Interviewer: The target is a DUF86 domain-containing protein from Pseudomonadota, and the site is a largely helical patch with an adjoining loop.

The target sequence is: MRADAKDAGHLWDMLESARETRQLLHGYTLGKLLADARTRRALERTLEVLGEAANRVSVPMREAQPRIPWAKIIGQRNVIAHGYAVIDHSRLYRTVTEDVPGLIAELEQIVKALETDPE

The starting design, a 91-residue minibinder, is: MKKALKKALKLANEIIDNPDADDFRQSVIELIYDIAVIEVMGKTSDEFDYLFSLRRKIAAELEADGEDTVKKVVKLLKKARKVLEKLLAAQ

Here is the predicted structure of the unmutated complex.
Amino acid sequence: MRADAKDAGHLWDMLESARETRQLLHGYTLGKLLADARTRRALERTLEVLGEAANRVSVPMREAQPRIPWAKIIGQRNVIAHGYAVIDHSRLYRTVTEDVPGLIAELEQIVKALETDPE
Amino acid sequence: MKKALKKALKLANEIIDNPDADDFRQSVIELIYDIAVIEVMGKTSDEFDYLFSLRRKIAAELEADGEDTVKKVVKLLKKARKVLEKLLAAQ
């Protein structure tokens, strides 16, 4: 596997952004999110940052980590960045509550492996 | 790619078959996301480029939210279905 020298930083950016989405929605129901415009804007931005960091991870690294749903993460960012009228906060809420915990676990393992046994 | 094309095609068919559904707008938004996933996979061709242009047109119609939005979106979805079928057959 050939990894871009900057991949570790991009993976760290993904992990940081993923953790931030969890912090933003701590204790939130969907109804509370829908009523809170400030938190909705912060969530949109944070998921956009997550997807941008994912987009910067090299293709070889993405292929080496097939459990991460790269196309879904990056595709969501593309919709958020270009289609504000079609942003669906129920979908974003589900992303954070259903998908992000597993993403964080995968990212933590990858980053740890890069720090202790780099290739 | 084949799996992503199948998913998008299935959803497009469901929307076209029941455009009066209460969840019409939500389903179209889900399709927009499914096509965005296909865009990230990085294949290019006249057919893929056309599909991606249809996604943008569908999003614009939802944004405009005019009186004829459902009819205009269904027309675009029928075009997207045809392209998705062609792309899937080529896999």
């Amino acid at each position: 596997m050939r990894a871009d020298a900057k991949d570790a930083g991009h993976l760290w950016d993904m992990l940081e952004s993923a953790r931030e989405t969890r912090q933003l929605l701590h204790g939130y129901t969907l109804g509370k999110l829908l009523a809170d415009a400030r938190t909705r804007r912060a969530l949109e931005r944070t998921l956009e940052v997550l997807g941008e960091a994912a987009n910067r991870v090299s293709v070889p690294m993405r292929e080496a980590q097939p459990r991460i749903p790269w196309a879904k993460i990056i595709g969501q960012r593309n919709v958020i960045a270009h289609g504000y009228a079609v942003i669906d906060h129920s979908r974003l809420y589900r992303t954070v509550t259903e998908d992000v915990p597993g993403l964080i676990a995968e990212l933590e393992q990858i980053v740890k492996a890069l720090e202790t046994d780099p290739e | 790619m084949k799996k992503a094309l199948k998913k998008a095609l299935k959803l497009a068919n469901e929307i076209i078959d029941n455009p009066d559904a209460d969840d019409f707008r939500q389903s179209v938004i889900e399709l927009i996301y499914d096509i965005a996933v296909i865009e990230v996979m990085g294949k290019t061709s006249d057919e893929f480029d056309y599909l991606f242009s249809l996604r943008r047109k569908i999003a614009a119609e939802l944004e405009a939210d005019g009186e004829d939005t459902v009819k205009k979106v269904v027309k675009l979805l029928k075009k997207a279905r045809k392209v998705l079928e062609k792309l899937l057959a080529a896999q």

How do they meet?

Designer: Binder helices 2 and 3 face the target between A71 and R94. Every residue we name from 71 upward is the target's, and lower numbers are the binder's. Structures and outcomes alike come from computation, not measurement. Each mutant is compared with the baseline, the best design so far.

Interviewer: What do E30W and I32L do to complex formation?

Designer: On helix 2, E30 forms salt bridges with target R91 and R94, and I32 rests against V79. Complex formation is predicted to be disfavoured, so the baseline stays. No reliable pose emerges; losing the charge pairing may contribute.

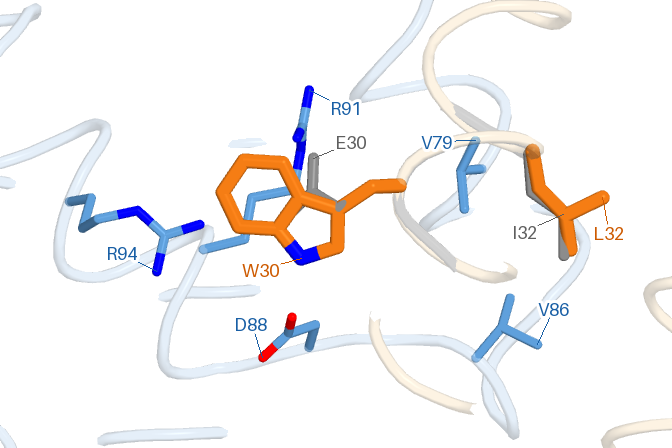
E30W and I32L are overlaid on the baseline pose near target V79, R91 and R94, with old side chains gray, new ones orange and target residues blue. Throughout, dashed lines are the polar contacts of just the one model drawn; some don't hold up in repeat predictions, and the text doesn't count them.

Interviewer: How would you classify V37E with R56H?

Designer: V37, on helix 2, touches target A71 and K72, while R56, on helix 3, has no stable partner. The mutant is predicted to be affinity-enhancing and becomes the baseline. E37 keeps those contacts and H56 grazes H82. A negative charge may suit K72, though no salt bridge appears and either mutation could be responsible.

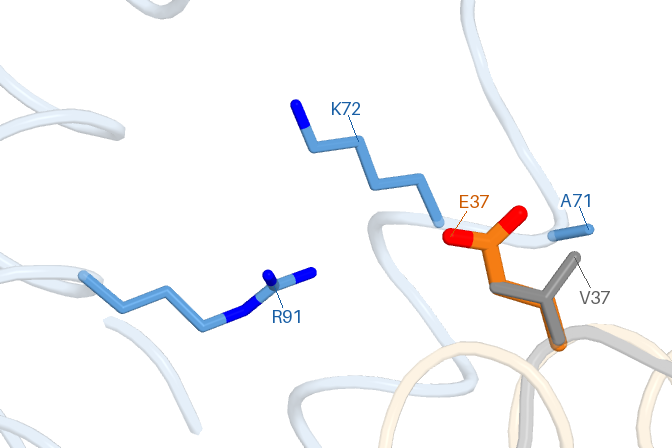
V37E is shown with target A71, K72 and R91.

Interviewer: Assume I32K and E37M are introduced. Does predicted binding drop?

Designer: I32 lies against target V79 and V86, and E37 against A71 and K72. Yes, it is predicted to drop sharply, and neither is kept. The binder's placement is uncertain, but burying lysine between valines is probably costly.

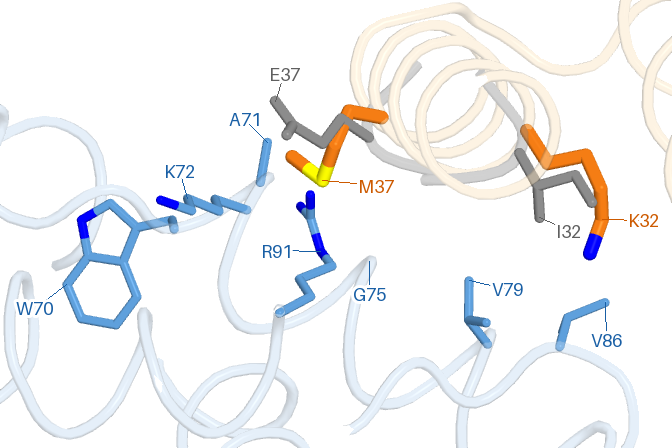
I32K and E37M are overlaid on the baseline pose near target A71, K72, V79 and V86.

Interviewer: Do E30D and I35M weaken or strengthen the association?

Designer: E30 pairs with target R91 and R94 near the like-charged D88; I35, also on helix 2, has no regular contact. They are predicted to strengthen it, and both carry forward. D30 keeps the R91 bridge, still near D88. Binder Y33 gains packing and a backbone hydrogen bond with D88, and H56 bonds to H82, while R25 loses its bond to A85's backbone. The shorter acid may let the helix settle differently.

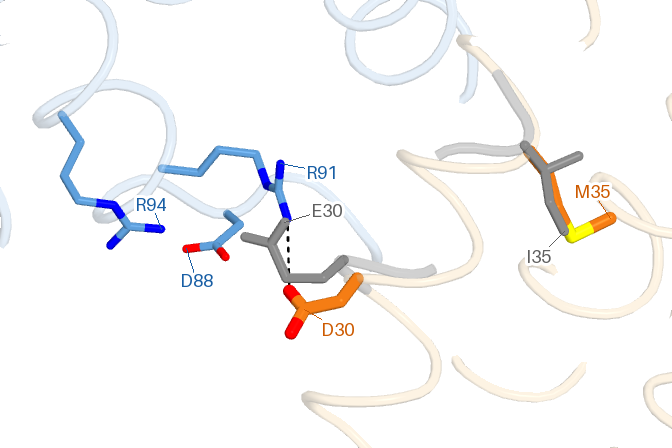
E30D and I35M are shown with target D88, R91 and R94.

Interviewer: How do Q26M and E37R affect complex formation?

Designer: Q26, on helix 2, hydrogen-bonds to target D88, and E37 touches A71 and K72. Complex formation is predicted to be strongly disfavoured, so both are discarded. There is no dependable pose, but methionine cannot replace that bond, and arginine may repel K72.

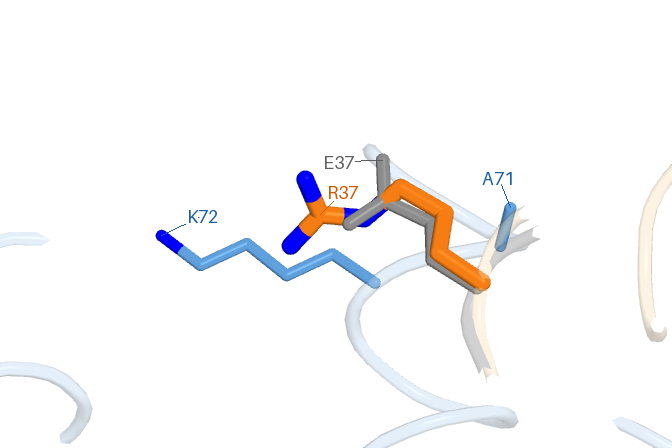
E37R is overlaid on the baseline pose beside target A71 and K72.

Interviewer: Is A36L with E63M affinity-enhancing, affinity-reducing or neutral?

Designer: A36, on helix 2, sits against target G75, and E63, on helix 3, against A85. The prediction is strongly affinity-reducing, and the baseline holds. The complex is unresolved. Glycine lets a helix approach closely, so leucine may simply lack room.

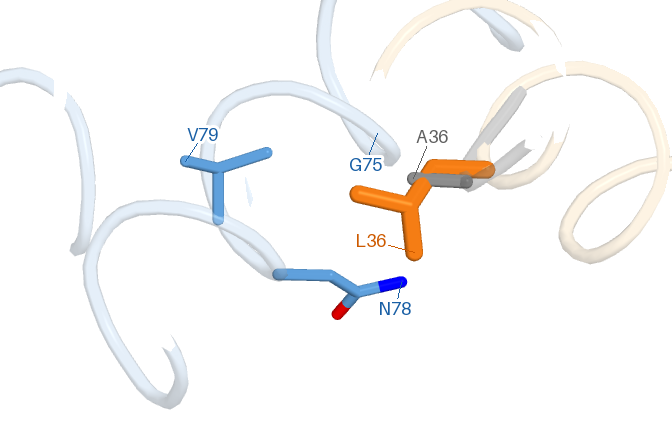
A36L is shown with target G75, N78 and V79.

Interviewer: Suppose Q26D and A36S go in. Is binding predicted to fall?

Designer: Q26 bonds to target D88, and A36 touches G75. Yes, it is predicted to fall, so neither stays. S36 adds a hydrogen bond to G75's backbone, but D26 loses contact and binder Y33 stops packing against D88. Repulsion between the aspartates may outweigh the new bond.

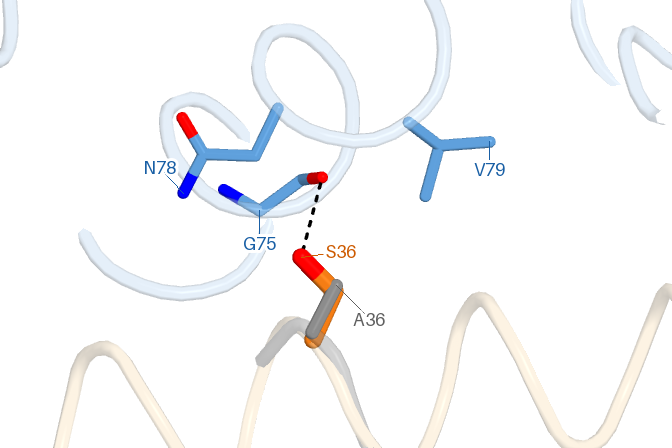
A36S is shown with target G75, N78 and V79.

Interviewer: Is the association stronger or weaker with D30E and E37V?

Designer: D30 bridges to target R91, and E37 meets A71 and K72. It is predicted to be weaker, leaving the baseline in place. With these starting residues restored, E30 only brushes R91 and V37 touches just A71. That suggests engaging the target's basic residues matters.

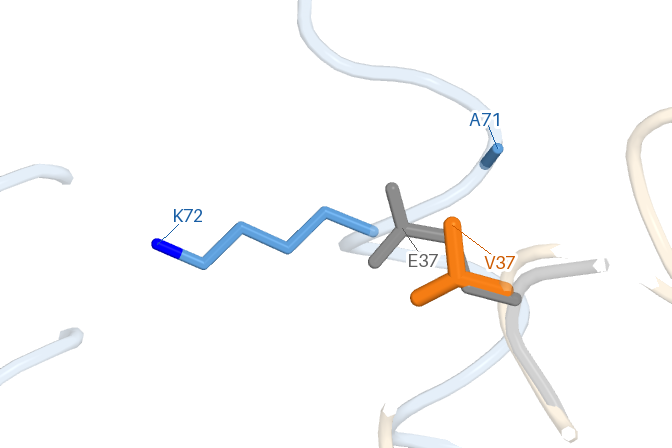
E37V is shown with target A71 and K72.

Interviewer: What is the forecast for complex formation with E37D and R55M?

Designer: E37 rests on target A71 and K72, while R55, on helix 3, grazes N78. Formation is predicted to be heavily disfavoured, and both are dropped. D37 only skims A71, K72 and G75, M55 has no lasting contact, and binder Y33 loses Q76. Since aspartate keeps the charge, reach may matter at 37, though R55M could share the blame.

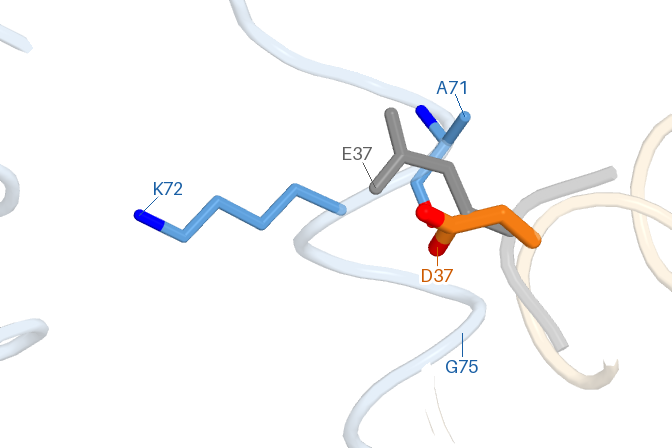
E37D is shown with target A71, K72 and G75.

Interviewer: Which class does V40K with E63A fall into?

Designer: V40, on helix 2, nestles against target A71 and I74, and E63 touches A85. It is modelled as strongly affinity-reducing and is set aside. No trustworthy pose results. Lysine probably suits that nonpolar patch poorly, and alanine may fall short of A85.

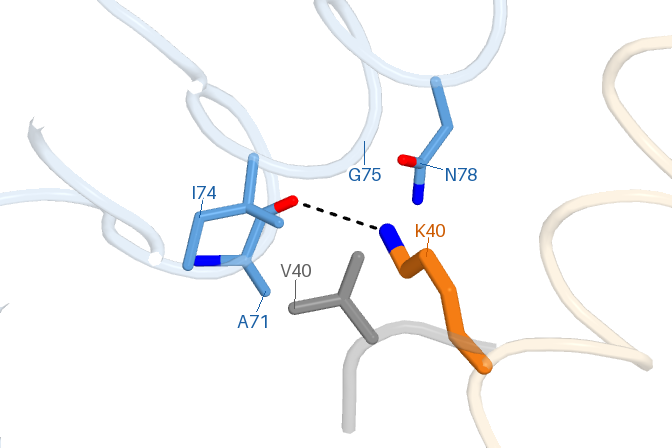
V40K is shown with target A71, I74, G75 and N78.

Interviewer: With R55E and H56L, should we expect binding to drop?

Designer: R55 brushes target N78, while H56 packs against H82 and hydrogen-bonds to it. No, it is predicted to stay about level, so the baseline remains. E55 now bonds to H82, and binder L56 and F52 pack against it, perhaps replacing what is lost.

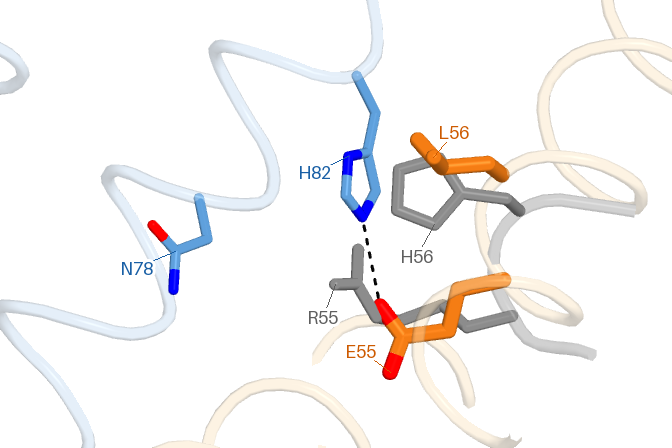
R55E and H56L are shown with target N78 and H82.

Interviewer: Do Y33N and V40M strengthen or weaken the association?

Designer: Y33, on helix 2, contacts target Q76, V79, D88 and R91 and bonds to D88's backbone; V40 meets A71 and I74. They are predicted to weaken it greatly, and neither is retained. The pose is uncertain, but asparagine probably cannot fill the ring's space.

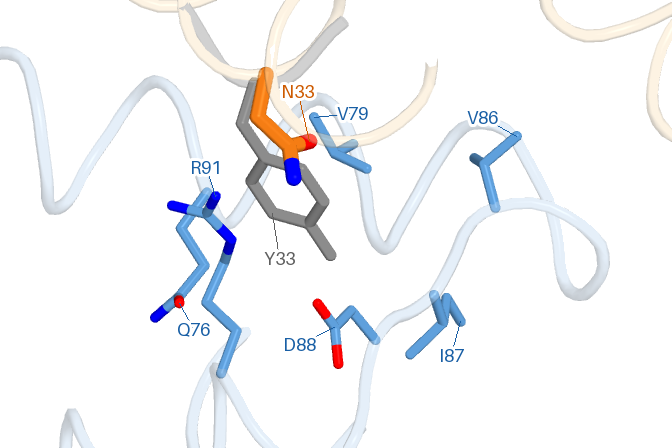
Y33N is overlaid on the baseline pose among target Q76, V79, D88 and R91.

Interviewer: How does complex formation respond to E37L and A59L?

Designer: E37 touches target A71 and K72, and A59, on helix 3, touches H82. It is predicted to be strongly disfavoured, so the baseline stands. Without a reliable pose, lost charge at 37 and crowding at 59 are only possibilities.

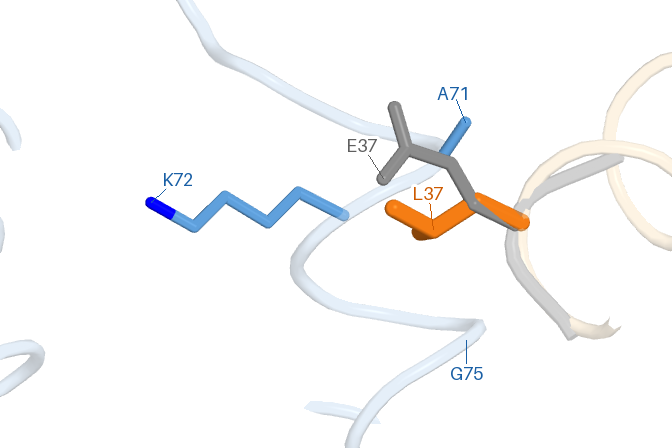
E37L is overlaid on the baseline pose near target A71, K72 and G75.

Interviewer: How do you classify Q26E with A36G?

Designer: Q26 bonds to target D88, and A36 covers G75. The mutant is predicted to be strongly affinity-reducing and is not kept. No clear arrangement emerges. Glutamate may repel D88, while glycine removes a packing methyl group and may loosen the helix.

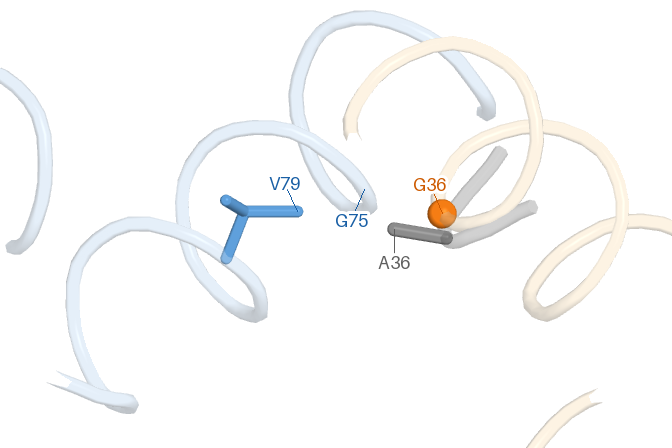
A36G is shown with target G75 and V79.

Interviewer: Assume D30E and E63I. Does predicted binding decline?

Designer: D30 pairs with target R91 near D88, and E63 rests on A85. Yes, predicted binding declines steeply, and both are discarded. The new residues keep those contacts, but binder Y33 loses its packing against D88 and H56 loses H82 altogether. The cost may come from a shift across the interface.

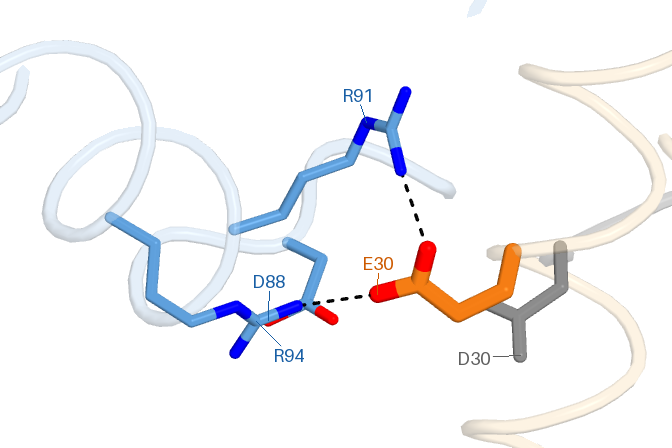
D30E is shown with target D88, R91 and R94.

Interviewer: Which way do Y33F and E37R move the association?

Designer: Y33 sits among target Q76, V79, D88 and R91, bonding to D88's backbone, and E37 meets A71 and K72. They are predicted to weaken it greatly, so neither carries forward. The placement is unreliable. Phenylalanine lacks tyrosine's hydroxyl, but arginine beside K72 could equally explain the loss.

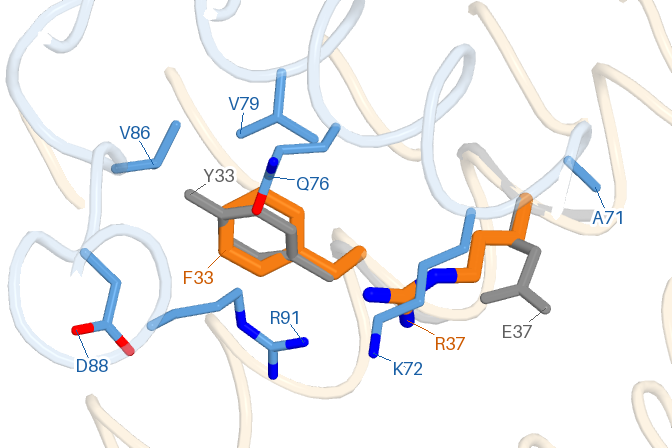
Y33F and E37R are overlaid on the baseline pose near target K72, Q76, V79, D88 and R91.

Interviewer: What happens to complex formation with F52Q and E63Q?

Designer: F52, on helix 3, has no consistent target contact, and E63 touches A85. Formation is predicted to be favoured, making this the baseline. Q63 packs against both Y84 and A85, Q52 has no stable partner, and binder H56 loses its hydrogen bond to H82. A neutral amide may fit better at 63, although the two mutations cannot be separated.

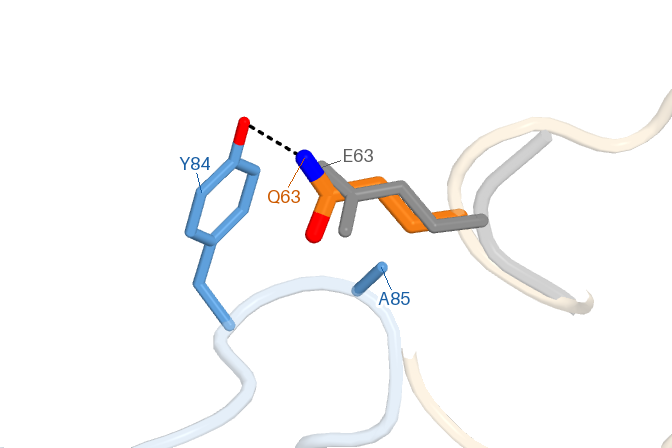
E63Q is shown with target Y84 and A85.

Interviewer: Are L9I and D68E enhancing, reducing or neutral for affinity?

Designer: L9, on helix 1, and D68, in a loop, make no sustained target contact. The prediction is roughly neutral, and the baseline is unchanged. These conservative replacements do not engage the target either, which probably explains it.

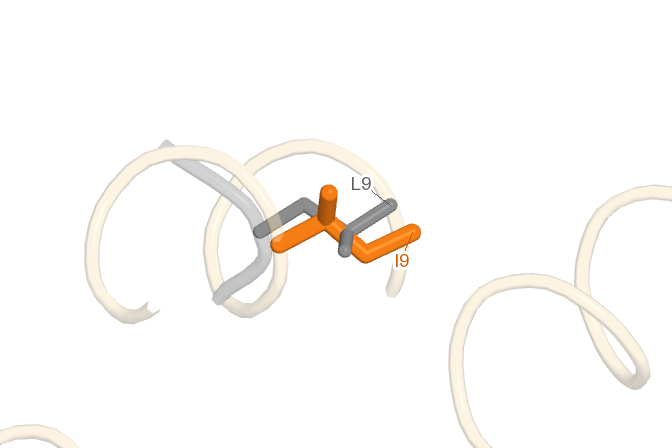
L9I is shown, with no target residue close enough to draw.

Interviewer: If K57Q and E67P are introduced, is binding predicted to drop?

Designer: K57, on helix 3, and E67, in a loop, lack stable target partners. No, it is predicted to stay about level, and neither is adopted. Neither new residue gains a partner, and the loop may tolerate proline better than a helix would.

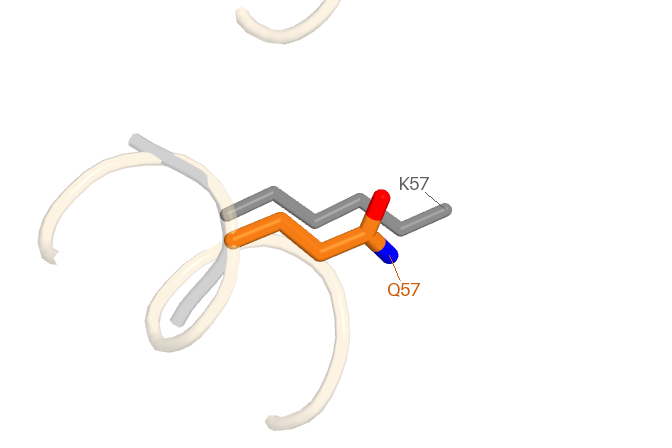
K57Q is shown, with no target residue near enough to draw.

Interviewer: Which design is best overall?

Designer: The one carrying E30D, I35M, V37E, F52Q, R56H and E63Q. It is predicted to bind far better than the start, with a confidently modelled interface.

Its sequence is: MKKALKKALKLANEIIDNPDADDFRQSVIDLIYDMAEIEVMGKTSDEFDYLQSLRHKIAAELQADGEDTVKKVVKLLKKARKVLEKLLAAQ

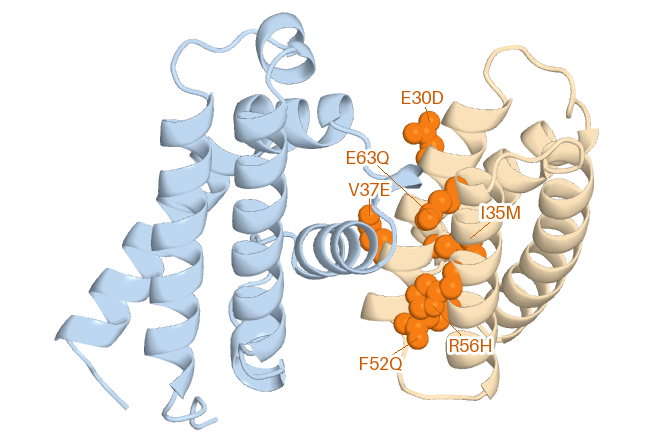
The whole final complex shows the target in pale blue and the binder in pale orange, with side chains that differ from the start as orange spheres.

Interviewer: What does this target want from a binder?

Designer: The mutations come in pairs, so preferences at single positions are inferences. On binder helix 2, the predictions favour tyrosine at 33, spanning target Q76, V79, D88 and R91. Around it they favour nonpolar side chains: I29 and I32 over the V79 and V86 patch, a small alanine at 36 against G75, and V40 and M41 near A71. The polar preferences are a neutral hydrogen-bond donor at 26 for D88, a short acid at 30 for R91, and glutamate at 37 beside K72.

On helix 3, they favour contact with target H82 from position 56, A59 and L62 against V86, and glutamine at 63 against Y84 and A85. They disfavour mutants with positive charge at 32, 37 or 40, an acid at 26, a shorter or nonpolar residue at 37, a nonpolar one at 63, or any of the replacements tried for Y33 and A36.